Changing a minibinder against a four-helix bundle protein

The target was a four-helix bundle protein from Mucilaginibacter, possibly a single domain of a longer chain. The site spanned neighbouring helical stretches and nearby loop residues, with a hydrophobic patch bordered by lysines and glutamates.

Target sequence: MTFTDLDAWKEARALVKIVYLCIERFPKEEVYGLQSQIKRAAISIPSNIAEGCGRNQPKDMMRFYYIARGSAYELETQLYLSLDLNFIDETELKLMLEKLKKIRILLAGLITYQNNQLNK

The starting minibinder, 93 residues long: SEARYRGRVTELMEILAEDNAGNPRFERLEAAVRRVIAAAQAGEDLTGFHDDAARELEAVDVSGMDDLDESRHKFARLTLKVVRQLIERHARQ

This is the structural model for those sequences.
Amino acid sequence: MTFTDLDAWKEARALVKIVYLCIERFPKEEVYGLQSQIKRAAISIPSNIAEGCGRNQPKDMMRFYYIARGSAYELETQLYLSLDLNFIDETELKLMLEKLKKIRILLAGLITYQNNQLNK
Amino acid sequence: SEARYRGRVTELMEILAEDNAGNPRFERLEAAVRRVIAAAQAGEDLTGFHDDAARELEAVDVSGMDDLDESRHKFARLTLKVVRQLIERHARQ
């Protein structure tokens, strides 16, 4: 089994595709501003899940899953800001938030599993 | 552009189809979503195919859904709304 079999990673991969679709029409002034920050936060989620999966020790794995969770909150914040600035609409926001909700649940499961390994 | 429009619809519909794959509650919706994908790749007008998928979503029995099925249903509704917006925007060009 490898990281590409993890539901958390699969959902995060799908989220990146949705994010890129929804932010495509941001004003060009945001290419190096909010749009760039959103892309970075979105990509960080599956990247850190994959890196956690590649570690040998539960504590190291959890560290990267926590980073992925932090990036999910950062992205969520940036998406709310995008709505406030009228760069996305409510339907687009809700679509991405639904994926983020599922990712957070799956990340919590990964973290809980590794925490239980520490107690053995 | 036409290719970008069809590519965006295809991408969103593929994500939705995968989310529903293998789930009996969403079997008819999945089939309708895959017909949208095929129509997009074939260069067909997507309005009727999207309307069929929306009708299948409305027909899904929502009673007794667990949290995961509720999430799938909500995700499907939002995805079809975004696709409808793409179709409407394209029709205005």

Binder helices 1 and 4 faced the site, whose hydrophobic residues included target I18, L21 and L95. All structures and outcomes here were computed, and none was confirmed by experiment. Each candidate was built from the working design, the best at that point, and compared with it. Substitutions always refer to the binder.

The first candidate carried N20L and K74E and was expected to be a stronger binder. Position 20, in helix 1, had no lasting contact with the target as either residue. In helix 4, K74 had formed a salt bridge with target E98, and the glutamate still lay against E98 without it. Trading an ion pair for like charges does not explain a gain, although extra negative charge might suit the lysines nearby. Both substitutions entered the working design, their contributions unresolved.

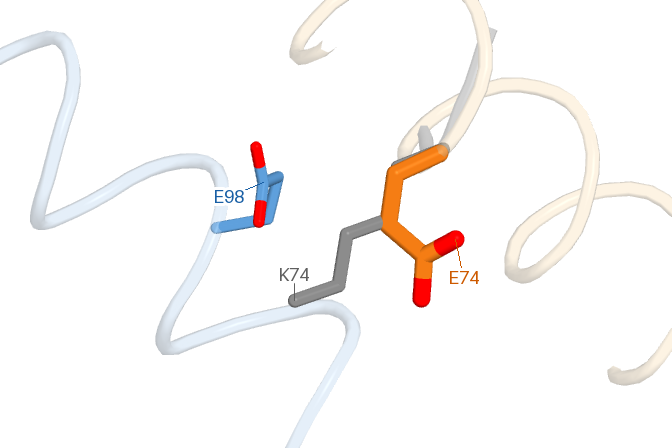
K74E beside target E98, with the old side chain in gray, the new one in orange and target residues in blue. In every panel, a dashed line is a polar contact in that particular model; a bond that most other predictions lack is treated as absent in the text.

With E11D and F75K, the next candidate was expected to be a far weaker binder. No reliable bound arrangement emerged, so its contacts could not be read. Binder E11, in helix 1, had rested against target K17, while F75, in helix 4, had reached target I18, L95, E98 and K99. Putting a charge where an aromatic ring had covered hydrophobic surface seemed the likelier problem, though the shorter acid may have contributed. Neither was kept.

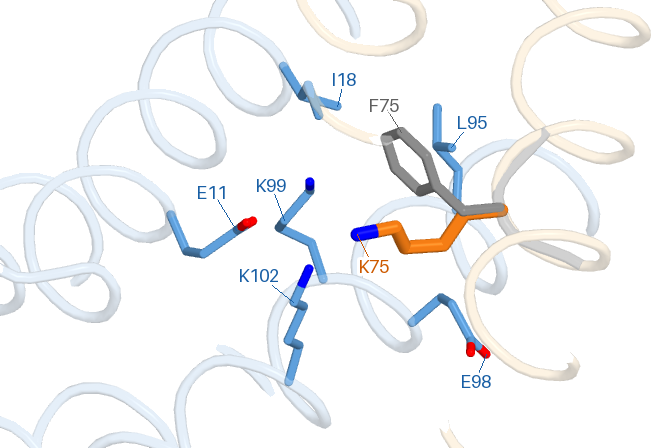
F75K, with the variant overlaid on the earlier design's pose, among target E11, I18, L95, E98, K99 and K102.

K81A and L86M, both in helix 4, gave what was expected to be a stronger binder. K81 had lain against target T91, which alanine only grazed, and position 86 made no persistent contact before or after. Binder V82 now met T91, while F75 lost its contact with target E98. The helix may have settled a little differently, but neither substitution could be credited alone. Both were carried forward.

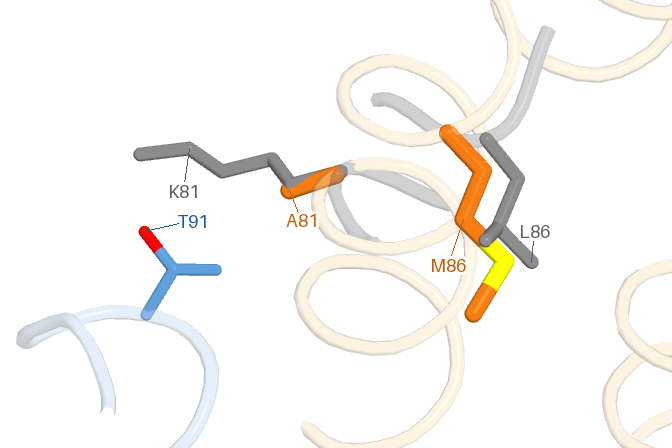
K81A and L86M, shown with target T91.

The candidate with L68F and T79A, again in helix 4, was expected to be a stronger binder. The phenylalanine gave up the leucine's marginal contact with target K102, and position 79 remained at the fringe of target L95. Elsewhere, binder L12 exchanged target L21 for L95. The new side chains added no direct contact, so any benefit was perhaps indirect, through how the binder's helices fitted together. Both joined the working design.

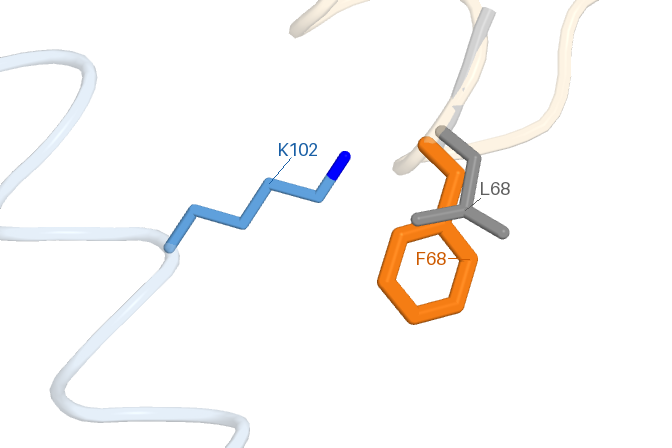
L68F, shown with target K102.

Combining I15Y with S71H produced a candidate expected to be a much weaker binder. In helix 1, I15 had fitted against target K17 and I18, whereas tyrosine met A14 and K17 and left I18. In helix 4, histidine preserved the serine's hydrogen bond to target E98 and also reached K101. Binder E11 gained a salt bridge to target K17, but binder L12 lost L95 and binder D19 lost its salt bridge to K99. Either larger side chain could have disturbed the fit, and both were dropped.

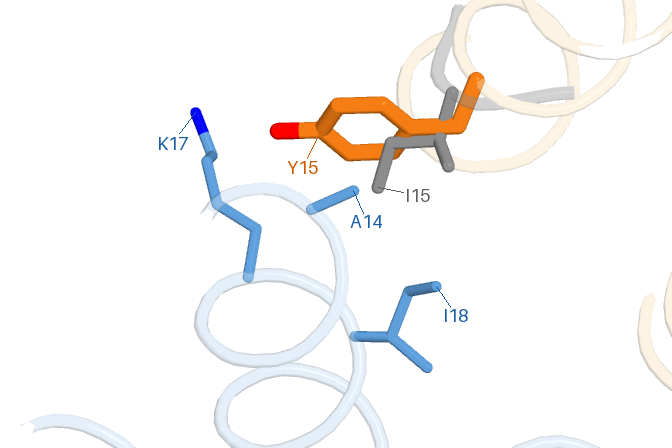
I15Y beside target A14, K17 and I18.

A candidate bearing N23Y and Q85N was expected to bind about as well as the working design. Position 23, in a loop, stayed clear of the target. In helix 4, Q85 had hydrogen-bonded to target D89, but the shorter asparagine only brushed D89 and T91. Binder F68 and M86 picked up target K102 and L21, respectively, while binder V82 lost L95. The hydrogen bond was apparently dispensable or compensated for, and the working design stood.

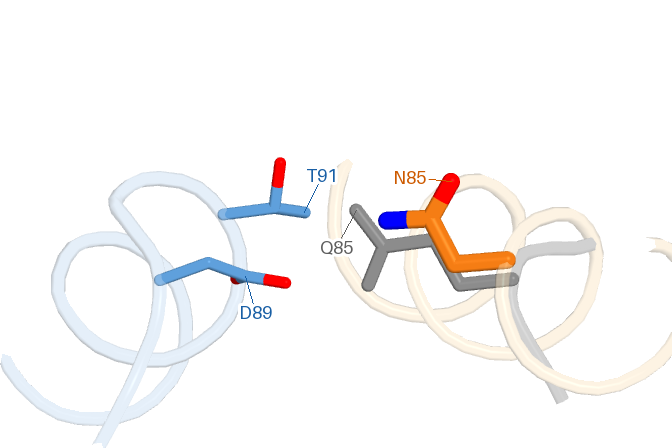
Q85N near target D89 and T91.

E11T with D67L also left the expected binding essentially unchanged. Binder E11 now lay against target L21, and threonine touched both L21 and K17, while binder I15 gained target A14. Position 67, in helix 4, engaged the target as neither aspartate nor leucine. Position 11 therefore seemed not to need a charge, which pointed further toward F75K as the cause of the earlier loss. Neither substitution was retained.

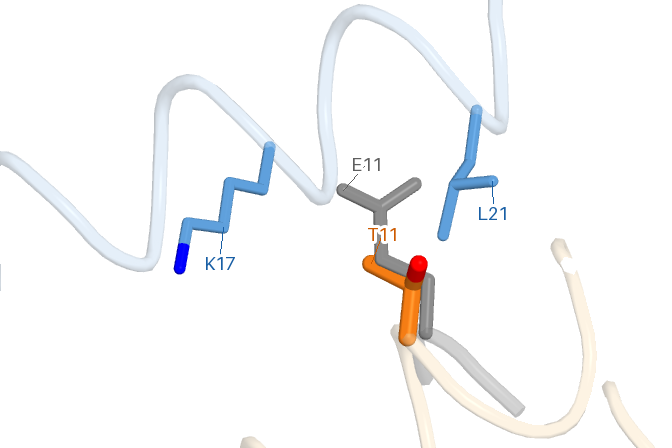
E11T beside target K17 and L21.

The pairing of E2D and I15V, both in helix 1, was expected to be neither a stronger nor a weaker binder. Position 2 was away from the interface. Valine kept the isoleucine's contacts with target K17 and I18, as the tyrosine had not, suggesting that a compact, branched hydrophobic residue suited this spot. Binder M86 gained target L21 and binder V82 lost L95. The working design was unchanged.

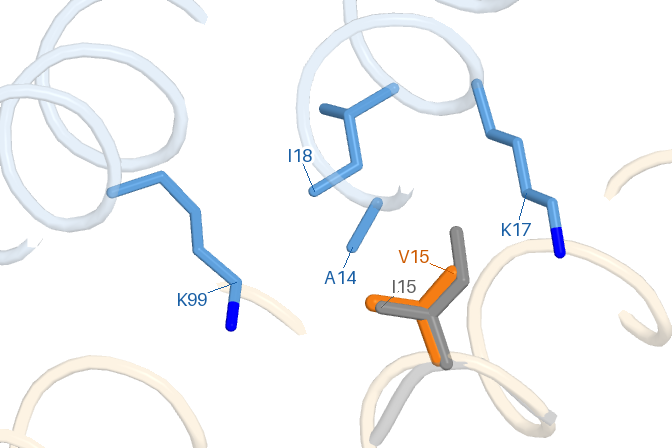
I15V among target A14, K17, I18 and K99.

L12W together with S71E was expected to make a far weaker binder. L12, in helix 1, had touched target L95, and tryptophan spread across I18, L21, C22 and L95. Glutamate at 71 lost the hydrogen bond to target E98 and only skimmed E98, K101 and K102. Binder D19 lost its salt bridge to K102, and binder V82 came away from E92 and L95. The bulky ring may have wedged the surfaces apart despite its extra contacts, or the acid may have been unwelcome beside E98. Both were discarded.

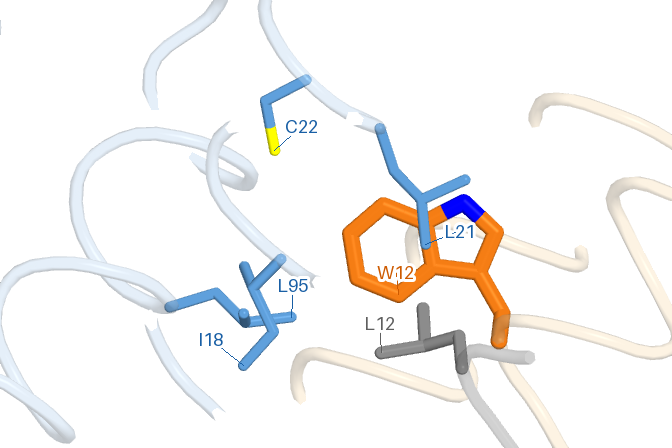
L12W among target I18, L21, C22 and L95.

When E11T and Q85N were combined, the candidate was expected to be a comparable binder. Threonine again touched target K17 and L21, and asparagine again fell short of a hydrogen bond to target D89. Each had now been tolerated with two different partners, making chance compensation less likely. Neither was adopted.

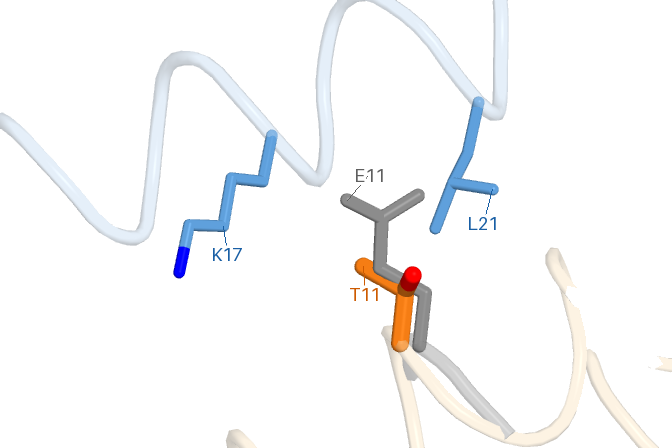
E11T with target K17 and L21.

E2D and E44R made no appreciable difference to the expected binding. Neither position 2 in helix 1 nor position 44 in a loop held a contact with the target, before or after. Even a charge reversal seemed to matter little away from the interface, and the working design remained.

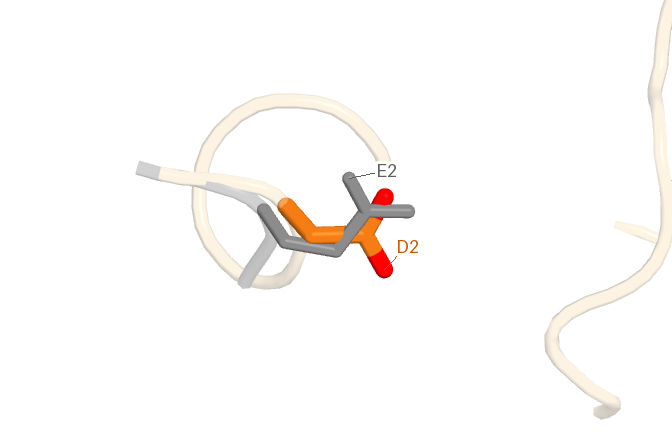
E2D, with no target residue close enough to be drawn.

The candidate carrying R8Y and F68L was expected to be a much weaker binder. R8, in helix 1, had lain along target L21, hydrogen-bonded to its backbone and formed a salt bridge with E24, despite the nearby positive charge of target R25. Tyrosine retained only the side-chain contact with L21. The restored L68 touched target K102, but the binder shifted on the target and V82 lost L95. Losing the arginine's polar anchoring was a plausible cause, although part of an earlier favorable pair had also been undone. Neither was kept.

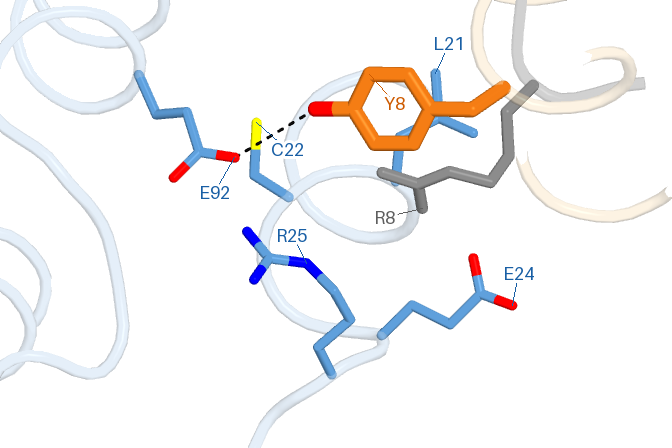
R8Y among target L21, C22, E24, R25 and E92.

With I15V and E44R, the expectation was for a binder of similar strength. Valine once more held target K17 and I18, and the loop arginine stayed out of contact. As before with I15V, binder M86 gained target L21 while binder V82 lost L95. Position 15 appeared able to spare a methyl group, but the pair was not taken up.

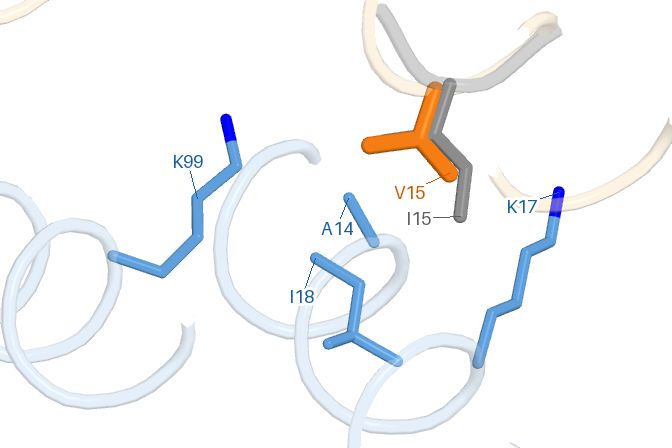
I15V with target A14, K17, I18 and K99.

R4K and E74Y yielded a candidate expected to bind much like the working design. R4, in helix 1, had lain against target E24 and formed a salt bridge with it, and lysine maintained neither interaction. Tyrosine at 74 rested against target E98, as glutamate had. Unless the effects cancelled, the R4 salt bridge was expendable and position 74 did not require an acid. The working design stayed.

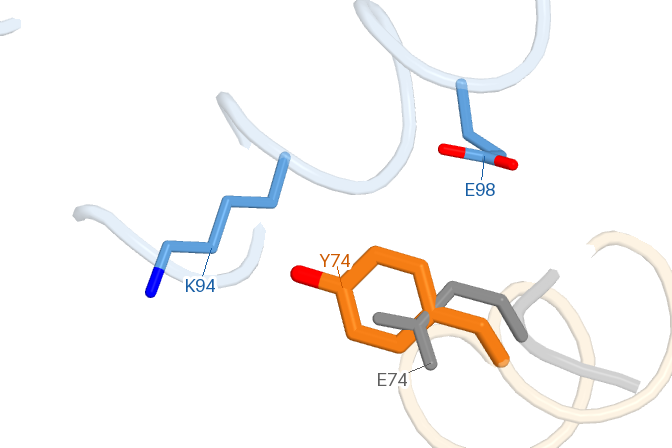
E74Y beside target K94 and E98.

For E58D with A81K, expected binding was again about level. Position 58, in helix 3, lay outside the interface. The returning lysine restored the fuller contact with target T91, while binder V82 lost L95. This hinted that the earlier gain owed more to L86M than to K81A, although the background had since changed and neither was tested alone. These substitutions were not carried forward.

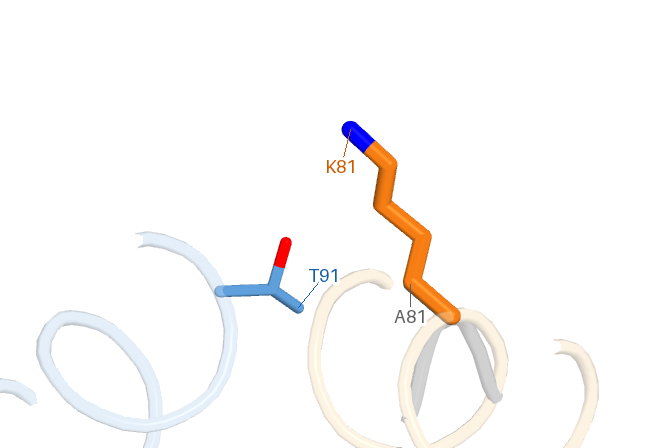
A81K beside target T91.

R8Q combined with R89V was expected to give a far weaker binder. Glutamine stayed against target L21 and hydrogen-bonded to E24, but lost both the salt bridge and the bond to the L21 backbone. In helix 4, valine gave up the arginine's contact with target R25, along with that like-charge pairing. Binder R4 came near R25, binder M86 gained L21, and binder V82 lost E92 and L95. A second large loss on replacing R8 implicated that arginine, though R89V could have shared responsibility. Both were set aside.

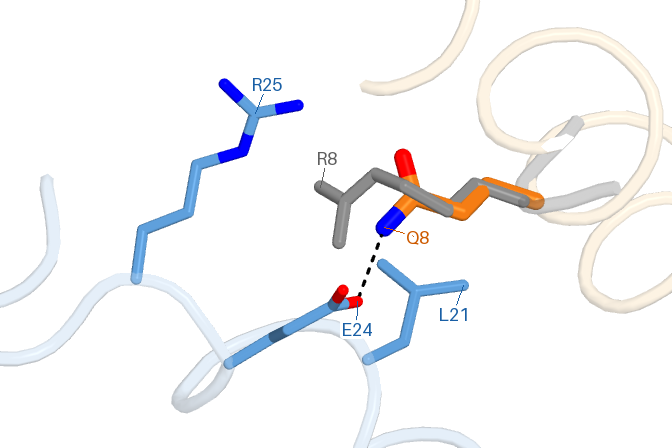
R8Q beside target L21, E24 and R25.

The best design overall was the fourth candidate, carrying N20L, L68F, K74E, T79A, K81A and L86M. It was expected to be a far stronger binder than the starting design, and its interface was predicted with confidence.

Its sequence: SEARYRGRVTELMEILAEDLAGNPRFERLEAAVRRVIAAAQAGEDLTGFHDDAARELEAVDVSGMDDFDESRHEFARLALAVVRQMIERHARQ

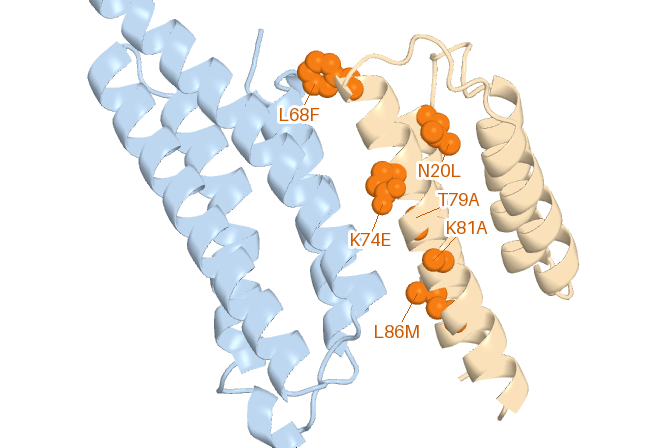
The whole final complex, with the target in pale blue, the binder in pale orange and side chains that differ from the start as orange spheres.

For this target, the predictions favored a hydrophobic centre of well-fitting side chains: phenylalanine at binder position 75 over target I18 and L95, isoleucine or valine at 15 against K17 and I18, and leucine at 12 against L95. Binder L78 and V82 extended that surface, though neither was varied. Around it, they favored arginine at 8, reaching target E24 and the L21 backbone, and a small serine at 71, hydrogen-bonded to E98. Binder D19, also never varied, paired with target K99 and K102.

Binder positions 4, 11, 74, 81 and 85 appeared more forgiving, and the gains came from substitutions that added no direct contact of their own. Since every candidate changed two residues, the cautions remain inferences, but the predictions argued against a charge at 75, large aromatics at 12 or 15, larger or acidic residues at 71, and giving up the arginine at 8.